Student: The target is a MaoC family dehydratase from Hyphomicrobiales.

Target sequence: MEMPNGAALPRELVAVSLVAGPHEVARYAELTADFNPIHLDPAFAAGTTFGRPIIHGTLGLNLVIEAIERTFGGLPDDVSVEVRFVKPVPVGSAIRAGGYLRSLEAGTYEIYVETASGERAVEGTCTIGRAPEHRNKGANAT

Starting minibinder sequence: MKLTIRAELKPNSPANHRIKFTIPKMEFEKEMKESIEYFAKNLKGFKAKIEEKEDDVIVEIELAGIGIKPLKPL

Co-folded model of the target and the binder:
Amino acid sequence: MEMPNGAALPRELVAVSLVAGPHEVARYAELTADFNPIHLDPAFAAGTTFGRPIIHGTLGLNLVIEAIERTFGGLPDDVSVEVRFVKPVPVGSAIRAGGYLRSLEAGTYEIYVETASGERAVEGTCTIGRAPEHRNKGANAT
Amino acid sequence: MKLTIRAELKPNSPANHRIKFTIPKMEFEKEMKESIEYFAKNLKGFKAKIEEKEDDVIVEIELAGIGIKPLKPL
């Protein structure tokens, strides 16, 4: 285990940032095989309610997973991530994934992806270890 | 599978990773659904549930004891 459950949990996740421009979105499309033109084709996107290309919602989730991975030196053995996609993000936006510890006893972080100066596109929680039902993590908290 | 999930699969590792996300239905792409269903059928240790509600879709993915190869860098 890279980090003990319930002991010395970092107070913040390592932040991960990306300027999600057209090149980055095209690379993500290749990695995931998700070539929906709403992400890639300005003419197609102009006909949608968004009016311009938006990034894949899961790109933000990917950054959250990367933040967790960087923070713990790999994904811990027991990890639960629960998020909502609350706002579409235009291609070209700078985004930043991060989180902060909400409950040492539960091993729970509040996590997010934010655009620009703090608008959130993704919100949720990450629970490290055997949350939400376990007790020993809280018992070892310092 | 088109989520970039980095899980280290090691021999004798009891890894259990759960990802749950709620996405507006208008943003839940058919390609995403098909990819999730493909992995659920073809990748041992990958389980998924997709619950389509009126305005949202709830996707729940469970990864048990498997490694997903790192995707190429963005």

Tutor: The structures and binding changes here are all computed predictions, not measurements.

Student: The first trial changes binder arginine 18 to proline and lysine 72 to arginine. Arg18, in strand 3, makes backbone hydrogen bonds with target Val79 and Val81 and rests against Ser80, while loop residue Lys72 grazes target Leu31. Would this variant be preferred over the start?

Tutor: No, the start is predicted to bind far better and remains our working design. The variant has no reliable pose. Proline lacks a backbone NH, so it probably disrupts the strand pairing, though the two mutations are not tested separately.

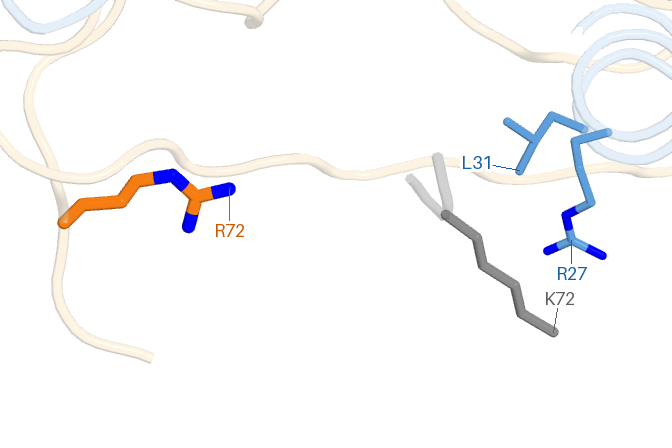
Lysine 72 to arginine, laid onto the earlier pose near target Arg27 and Leu31, with the old side chain gray, the new one orange and target residues blue. In every panel, a dashed line is a polar contact in that particular model; some don't hold up in repeat predictions, and the text doesn't count them.

Student: Binder Ala15, in a loop, just reaches target Asp77. Does alanine 15 to methionine improve binding?

Tutor: No, predicted binding is neither better nor worse, so alanine stays. Methionine also only brushes Asp77, suggesting its extra length finds little to hold. Elsewhere, binder Lys72 settles against target Glu66.

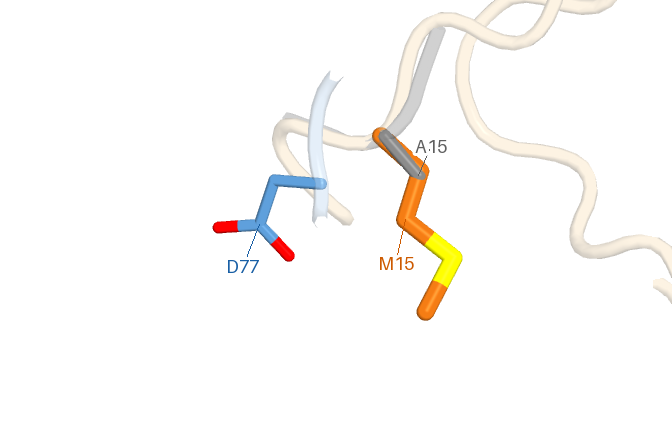
Alanine 15 to methionine, beside target Asp77.

Student: In strand 1, Lys2 lies against target Thr32 and Ala33, and in strand 3, Phe21 meets target Val83 and Phe85. Would lysine 2 to glutamate with phenylalanine 21 to asparagine outcompete the working design?

Tutor: No, it is expected to lose by a wide margin, and it cannot be placed with confidence. Losing a hydrophobic ring beside nonpolar target residues is a plausible cause, but the charge reversal may contribute.

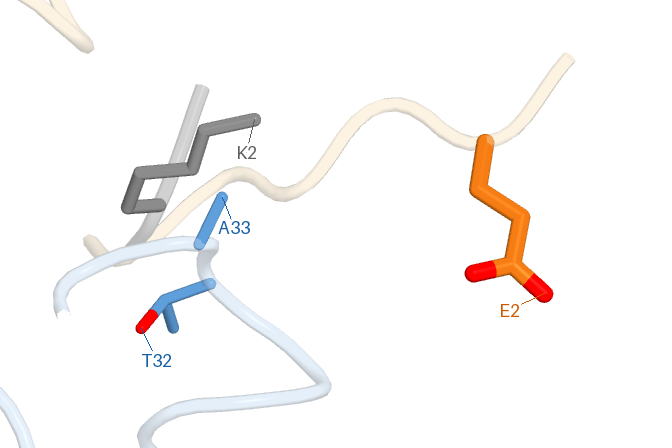
Lysine 2 to glutamate, laid onto the earlier pose near target Thr32 and Ala33.

Student: Rate arginine 18 to glycine, at the position paired with target Val79 and Val81: helps, hurts, or neutral?

Tutor: It hurts predicted binding severely, leaving no trustworthy pose. Glycine can make backbone hydrogen bonds, but its flexibility probably makes the strand harder to hold in shape.

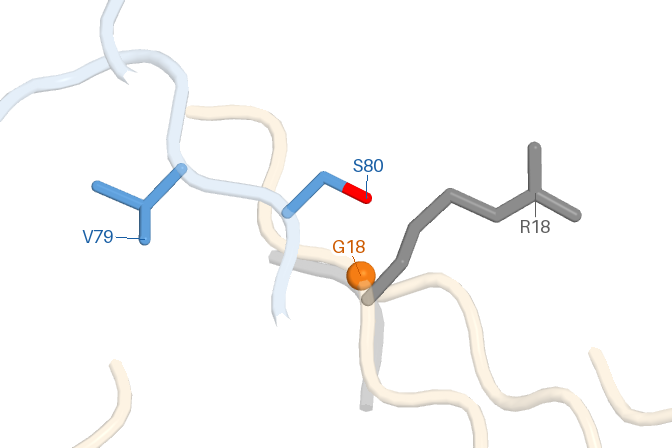
Arginine 18 to glycine, with target Val79 and Ser80.

Student: Take isoleucine 19 to leucine, threonine 22 to arginine and valine 57 to threonine. In strand 3, Ile19 skims target Leu61, Ile65 and Val81, while Thr22 pairs with the backbone of target Val83 and Phe85 and leans on Arg84. Val57, in strand 5, has no lasting target contact. Would this variant be preferred?

Tutor: No, the working design is predicted to bind better. Leu19 packs against target Val81, Arg22 keeps the pairing, and binder Arg18 gains a salt bridge to target Asp78, so the contacts don't explain the loss. Positive charge beside target Arg84 is one possible cost.

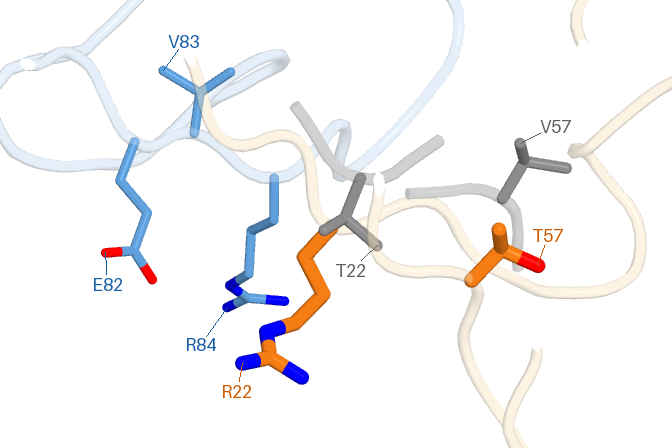
Threonine 22 to arginine and valine 57 to threonine, with target Glu82, Val83 and Arg84.

Student: Binder Glu27, in a loop, lightly touches target Phe50. Is glutamate 27 to alanine an improvement?

Tutor: No, it is a predicted regression. Ala27 has no stable target contact, although binder Thr4 and Leu74 gain packing on target Thr32 and Leu59, respectively. Losing so faint a touch doesn't readily explain the result.

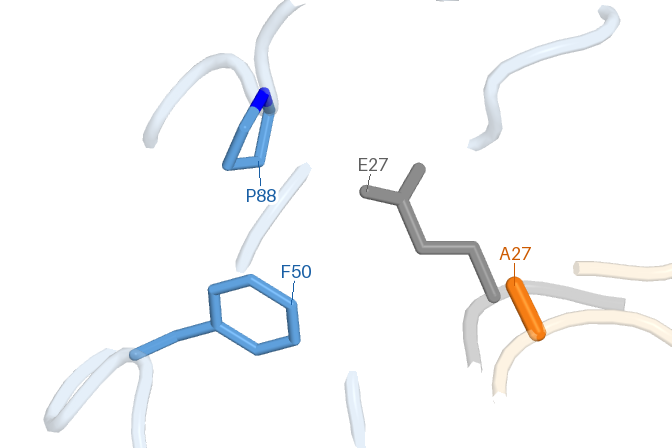
Glutamate 27 to alanine, with target Phe50 and Pro88.

Student: His17, in strand 3, sits against target Leu75 and Val79 and hydrogen bonds to the backbone of Pro76. Would histidine 17 to methionine outcompete the working design?

Tutor: No, it would be expected to lose, and its placement is uncertain. Methionine offers hydrophobic bulk, but its side chain cannot donate that hydrogen bond, which may help fix this end of the strand.

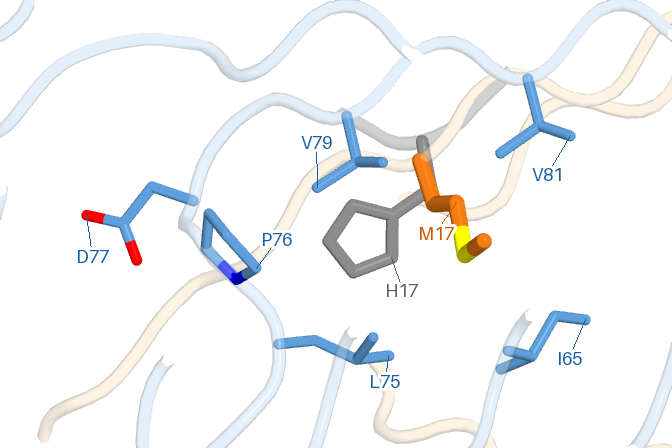
Histidine 17 to methionine, with target residues including Leu75, Pro76 and Val79.

Student: How do you rate asparagine 16 to leucine with phenylalanine 21 to asparagine? Both are in strand 3, where Asn16 pairs with the backbone of target Asp77 and Val79, and Phe21 contacts target Val83 and Phe85.

Tutor: The pair greatly hurts computed binding, and no dependable pose emerges. Both variants carrying Asn21 fare badly, which casts suspicion on losing the ring, though neither isolates it.

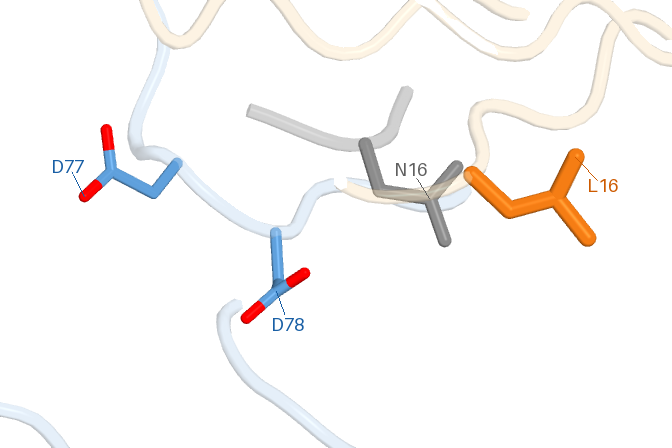
Asparagine 16 to leucine, laid onto the earlier pose near target Asp77 and Asp78.

Student: Consider two loop mutations, glutamate 29 to tyrosine and proline 73 to tryptophan. Glu29 touches target Asn36, hydrogen bonds to His39 and sits near the like charge of Asp34. Pro73 grazes target Arg27 and Leu31. Would the variant be preferred?

Tutor: No, the working design has the better predicted binding. Trp73 spreads over target Leu18, Arg27, Tyr28, Leu31 and Leu59 and bonds to the backbone of Glu24. However, Tyr29 makes no steady contact, and binder Thr22 and Ile23 lose their hold on target Phe85. The new packing may not make up for a loosened strand.

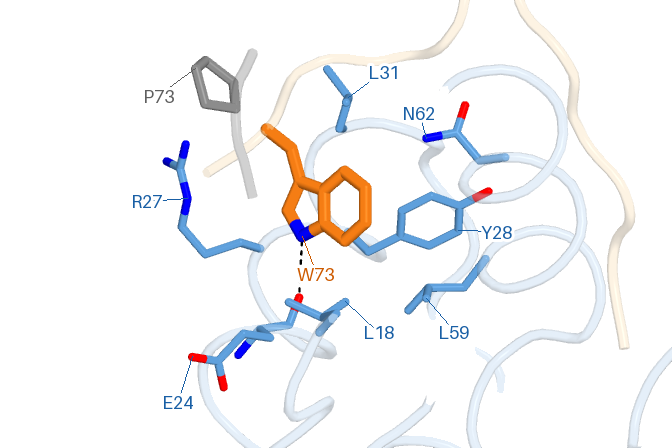
Proline 73 to tryptophan, with target residues including Leu18, Glu24, Arg27, Tyr28 and Leu31.

Student: Arg6, in binder strand 2, has no consistent contact with the target. Does arginine 6 to glycine improve binding?

Tutor: Yes, the predicted improvement is large, and this becomes the working design. The Gly6 backbone hydrogen bonds to target Tyr28, while binder Ala15 gains packing on target Asp77, and binder Ile68 on target Ile65. The long, charged arginine probably obstructs a close approach, so even a residue without contacts can matter.

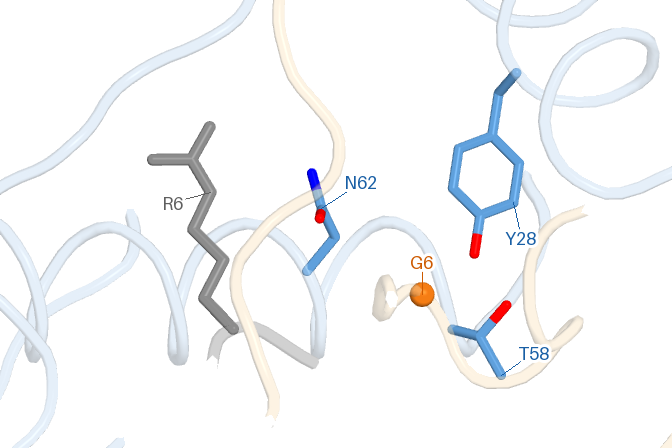
Arginine 6 to glycine, with the old binder laid onto the new pose near target Tyr28, Thr58 and Asn62.

Student: Binder Lys2 now rests on target Leu31. Would lysine 2 to tyrosine outcompete the working design?

Tutor: Plausibly not; they are evenly matched in the predictions, and lysine stays. Tyrosine rests on the same leucine, its ring apparently offering no more than lysine's hydrocarbon stem.

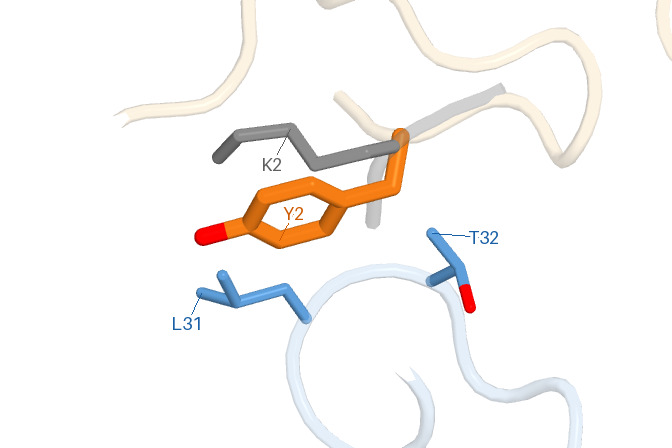
Lysine 2 to tyrosine, beside target Leu31 and Thr32.

Student: Rate alanine 7 to leucine with aspartate 56 to glutamate. Ala7, in strand 2, scarcely reaches target Ile65, and Asp56, in strand 5, has no regular target partner.

Tutor: The pair helps predicted binding, and both are carried forward. Leu7 packs against target Ile65, and Glu56 forms a salt bridge with target Arg84. The binder's Gly6 backbone also bonds to target Asn62, and its Lys69 pairs with target Glu69. Both longer side chains seem to close gaps, but their shares are unknown.

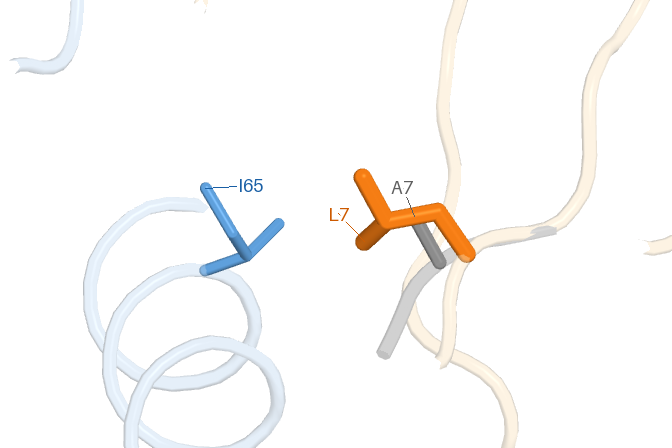
Alanine 7 to leucine, beside target Ile65.

Student: What about leucine 7 to serine, proline 14 to isoleucine and threonine 22 to aspartate? Leu7 contacts target Ile65, loop residue Pro14 lies on target Asp77, and Thr22 pairs with target Val83 and Phe85 beside Arg84. Would this be preferred?

Tutor: No, the working design is predicted to bind far better. Ile14 and Asp22 keep the old contacts, but Ser7 hardly reaches Ile65, and the links from Gly6 to target Asn62 and Glu56 to target Arg84 disappear. Lost hydrophobic packing and aspartate's poor fit to strands are both possible causes.

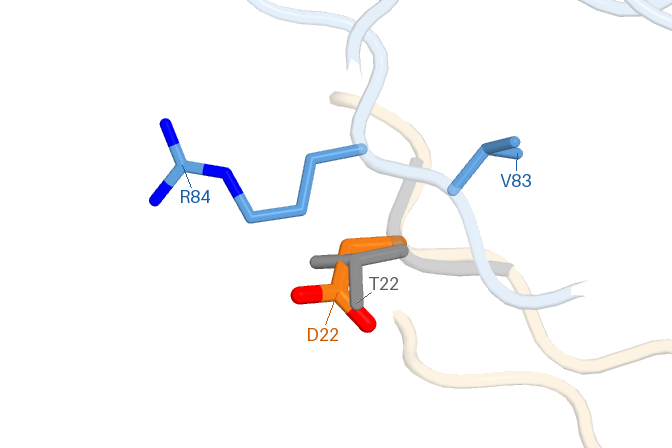
Threonine 22 to aspartate, with target Val83 and Arg84.

Student: Binder Thr4, in a loop, now only brushes target Tyr28, Thr32, Asp34 and Thr58. Is threonine 4 to glycine an improvement?

Tutor: No, computed binding is about the same, and the working design stands. Gly4 grazes target Thr32, and binder Asn16 gains a hydrogen bond to target Asp78. Threonine's light contacts apparently add little.

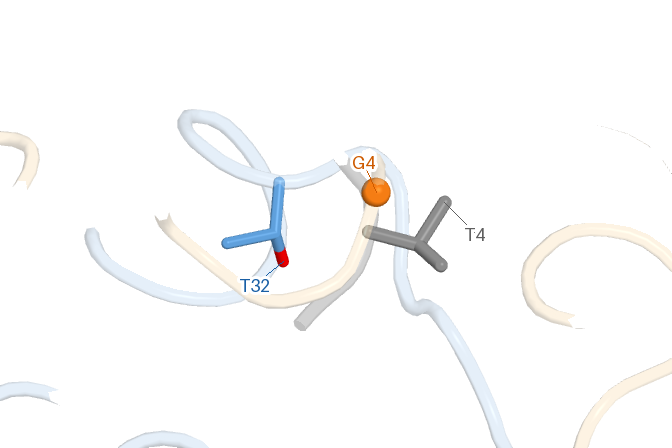
Threonine 4 to glycine, near target Thr32.

Student: Suppose threonine 4 to glycine comes with isoleucine 23 to threonine and glutamate 29 to serine. Thr4 has those light contacts, Ile23 in strand 3 lies on target Phe85, and Glu29 bonds to target Asn36 near Asp34. Would this outcompete the working design?

Tutor: Yes, it is predicted to, and all three are kept. Thr23 still meets Phe85, Ser29 just touches Asp34, and binder Met32 gains packing on target Thr58. Relief of repulsion between acidic side chains is a likely reason. Gly4 alone is neutral, but neither of the others is isolated.

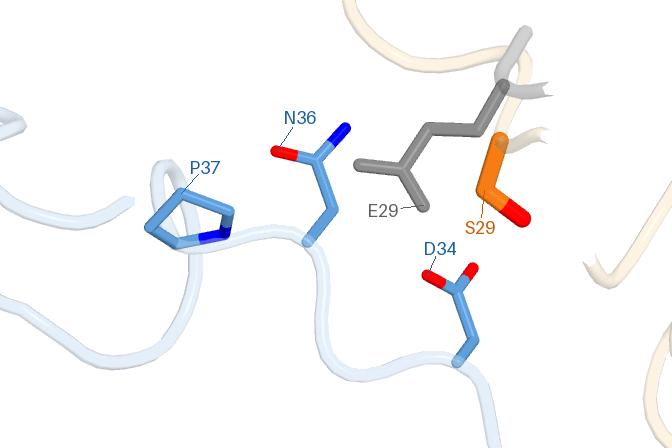
Glutamate 29 to serine, with target Asp34, Asn36 and Pro37.

Student: Rate methionine 32 to leucine, glutamate 56 to tyrosine and proline 73 to arginine. Met32, in helix 1, contacts target Thr58, Glu56 bridges to target Arg84, and Pro73 skims target Arg27, Tyr28, Leu31 and Asn62.

Tutor: Neutral in the predictions, so none is kept. Leu32 nearly loses Thr58, and Tyr56 loses the bridge. Arg73, however, lies against target Leu59 and Leu63, hydrogen bonds to Asn62 and forms a salt bridge with Glu66. Gains and losses may cancel.

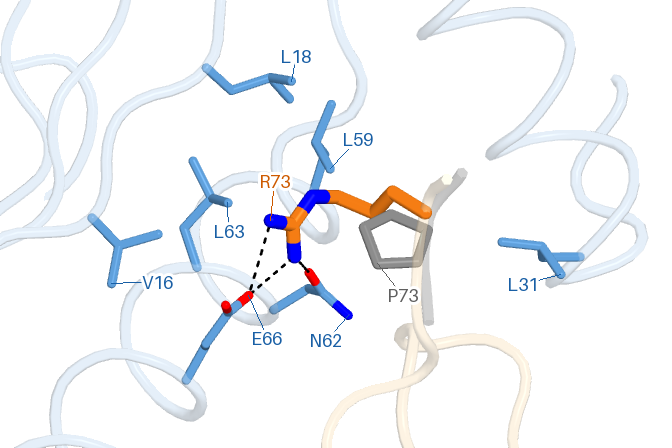
Proline 73 to arginine, with target residues including Leu59, Asn62, Leu63 and Glu66.

Student: Binder Leu71, in a loop, hydrogen bonds through its backbone to target Asn62. Would leucine 71 to serine be preferred?

Tutor: No, neither is predicted to bind better, so leucine stays. Ser71 keeps that bond and touches target Leu31, suggesting the backbone matters more here than the side chain.

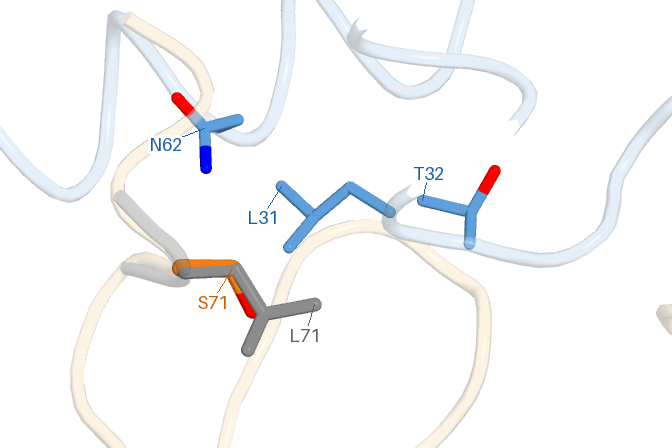
Leucine 71 to serine, with target Leu31, Thr32 and Asn62.

Student: Binder Arg18 still pairs with target Val79 and Val81 and rests on Ser80. Does arginine 18 to glutamine improve binding?

Tutor: No, modelled binding is neither better nor worse, and arginine stays. Glutamine preserves all those contacts. Set beside the glycine and proline variants of the starting design, this suggests the position needs a residue comfortable in a strand more than a positive charge.

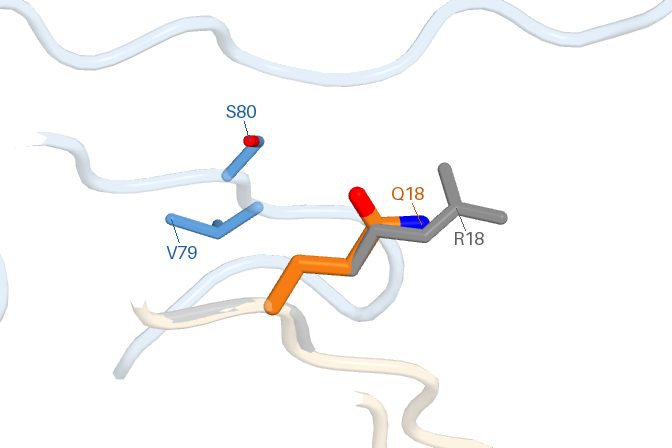
Arginine 18 to glutamine, with target Val79 and Ser80.

Student: Which design is best overall?

Tutor: The working design, which combines threonine 4 to glycine, arginine 6 to glycine, alanine 7 to leucine, isoleucine 23 to threonine, glutamate 29 to serine and aspartate 56 to glutamate. It is predicted to bind far better than the start, with a confidently modelled interface.

Its sequence: MKLGIGLELKPNSPANHRIKFTTPKMEFSKEMKESIEYFAKNLKGFKAKIEEKEDEVIVEIELAGIGIKPLKPL

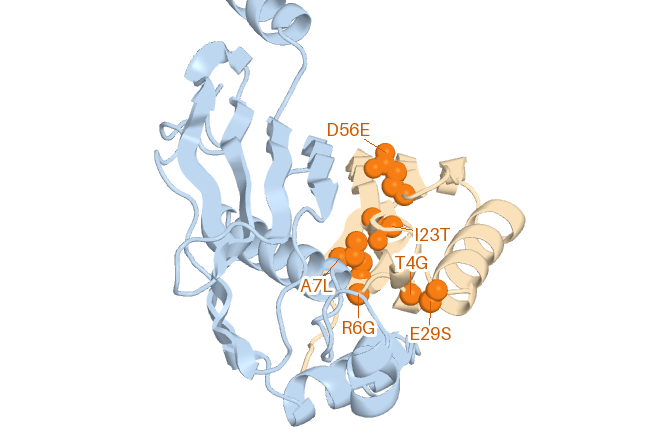
The whole final complex, with the target pale blue, the binder pale orange and side chains that differ from the start as orange spheres.

Student: What does this target want from a binder?

Tutor: The predictions favor a binder strand whose residues 16, 18, 20 and 22 pair with the target backbone from Asp77 to Phe85. Along it, they favor His17 for packing and hydrogen bonding, arginine or glutamine at 18, and probably a hydrophobic ring at 21 and threonine at 22. Binder Lys20 adds a salt bridge to target Glu82.

Against the target's helices, the clearest preference is for glycine over arginine at binder position 6. Combined mutations also point to a hydrophobic side chain at 7 for target Ile65, glutamate at 56 for target Arg84, and a small neutral residue at 29 near target Asp34. Binder positions 2, 4, 15 and 71 each tolerate the single substitution tried.

The predictions argue against glycine at 18, methionine at 17 and alanine at 27, and probably against proline at 18, asparagine at 21, and any added bulk that comes at the expense of the strand pairing.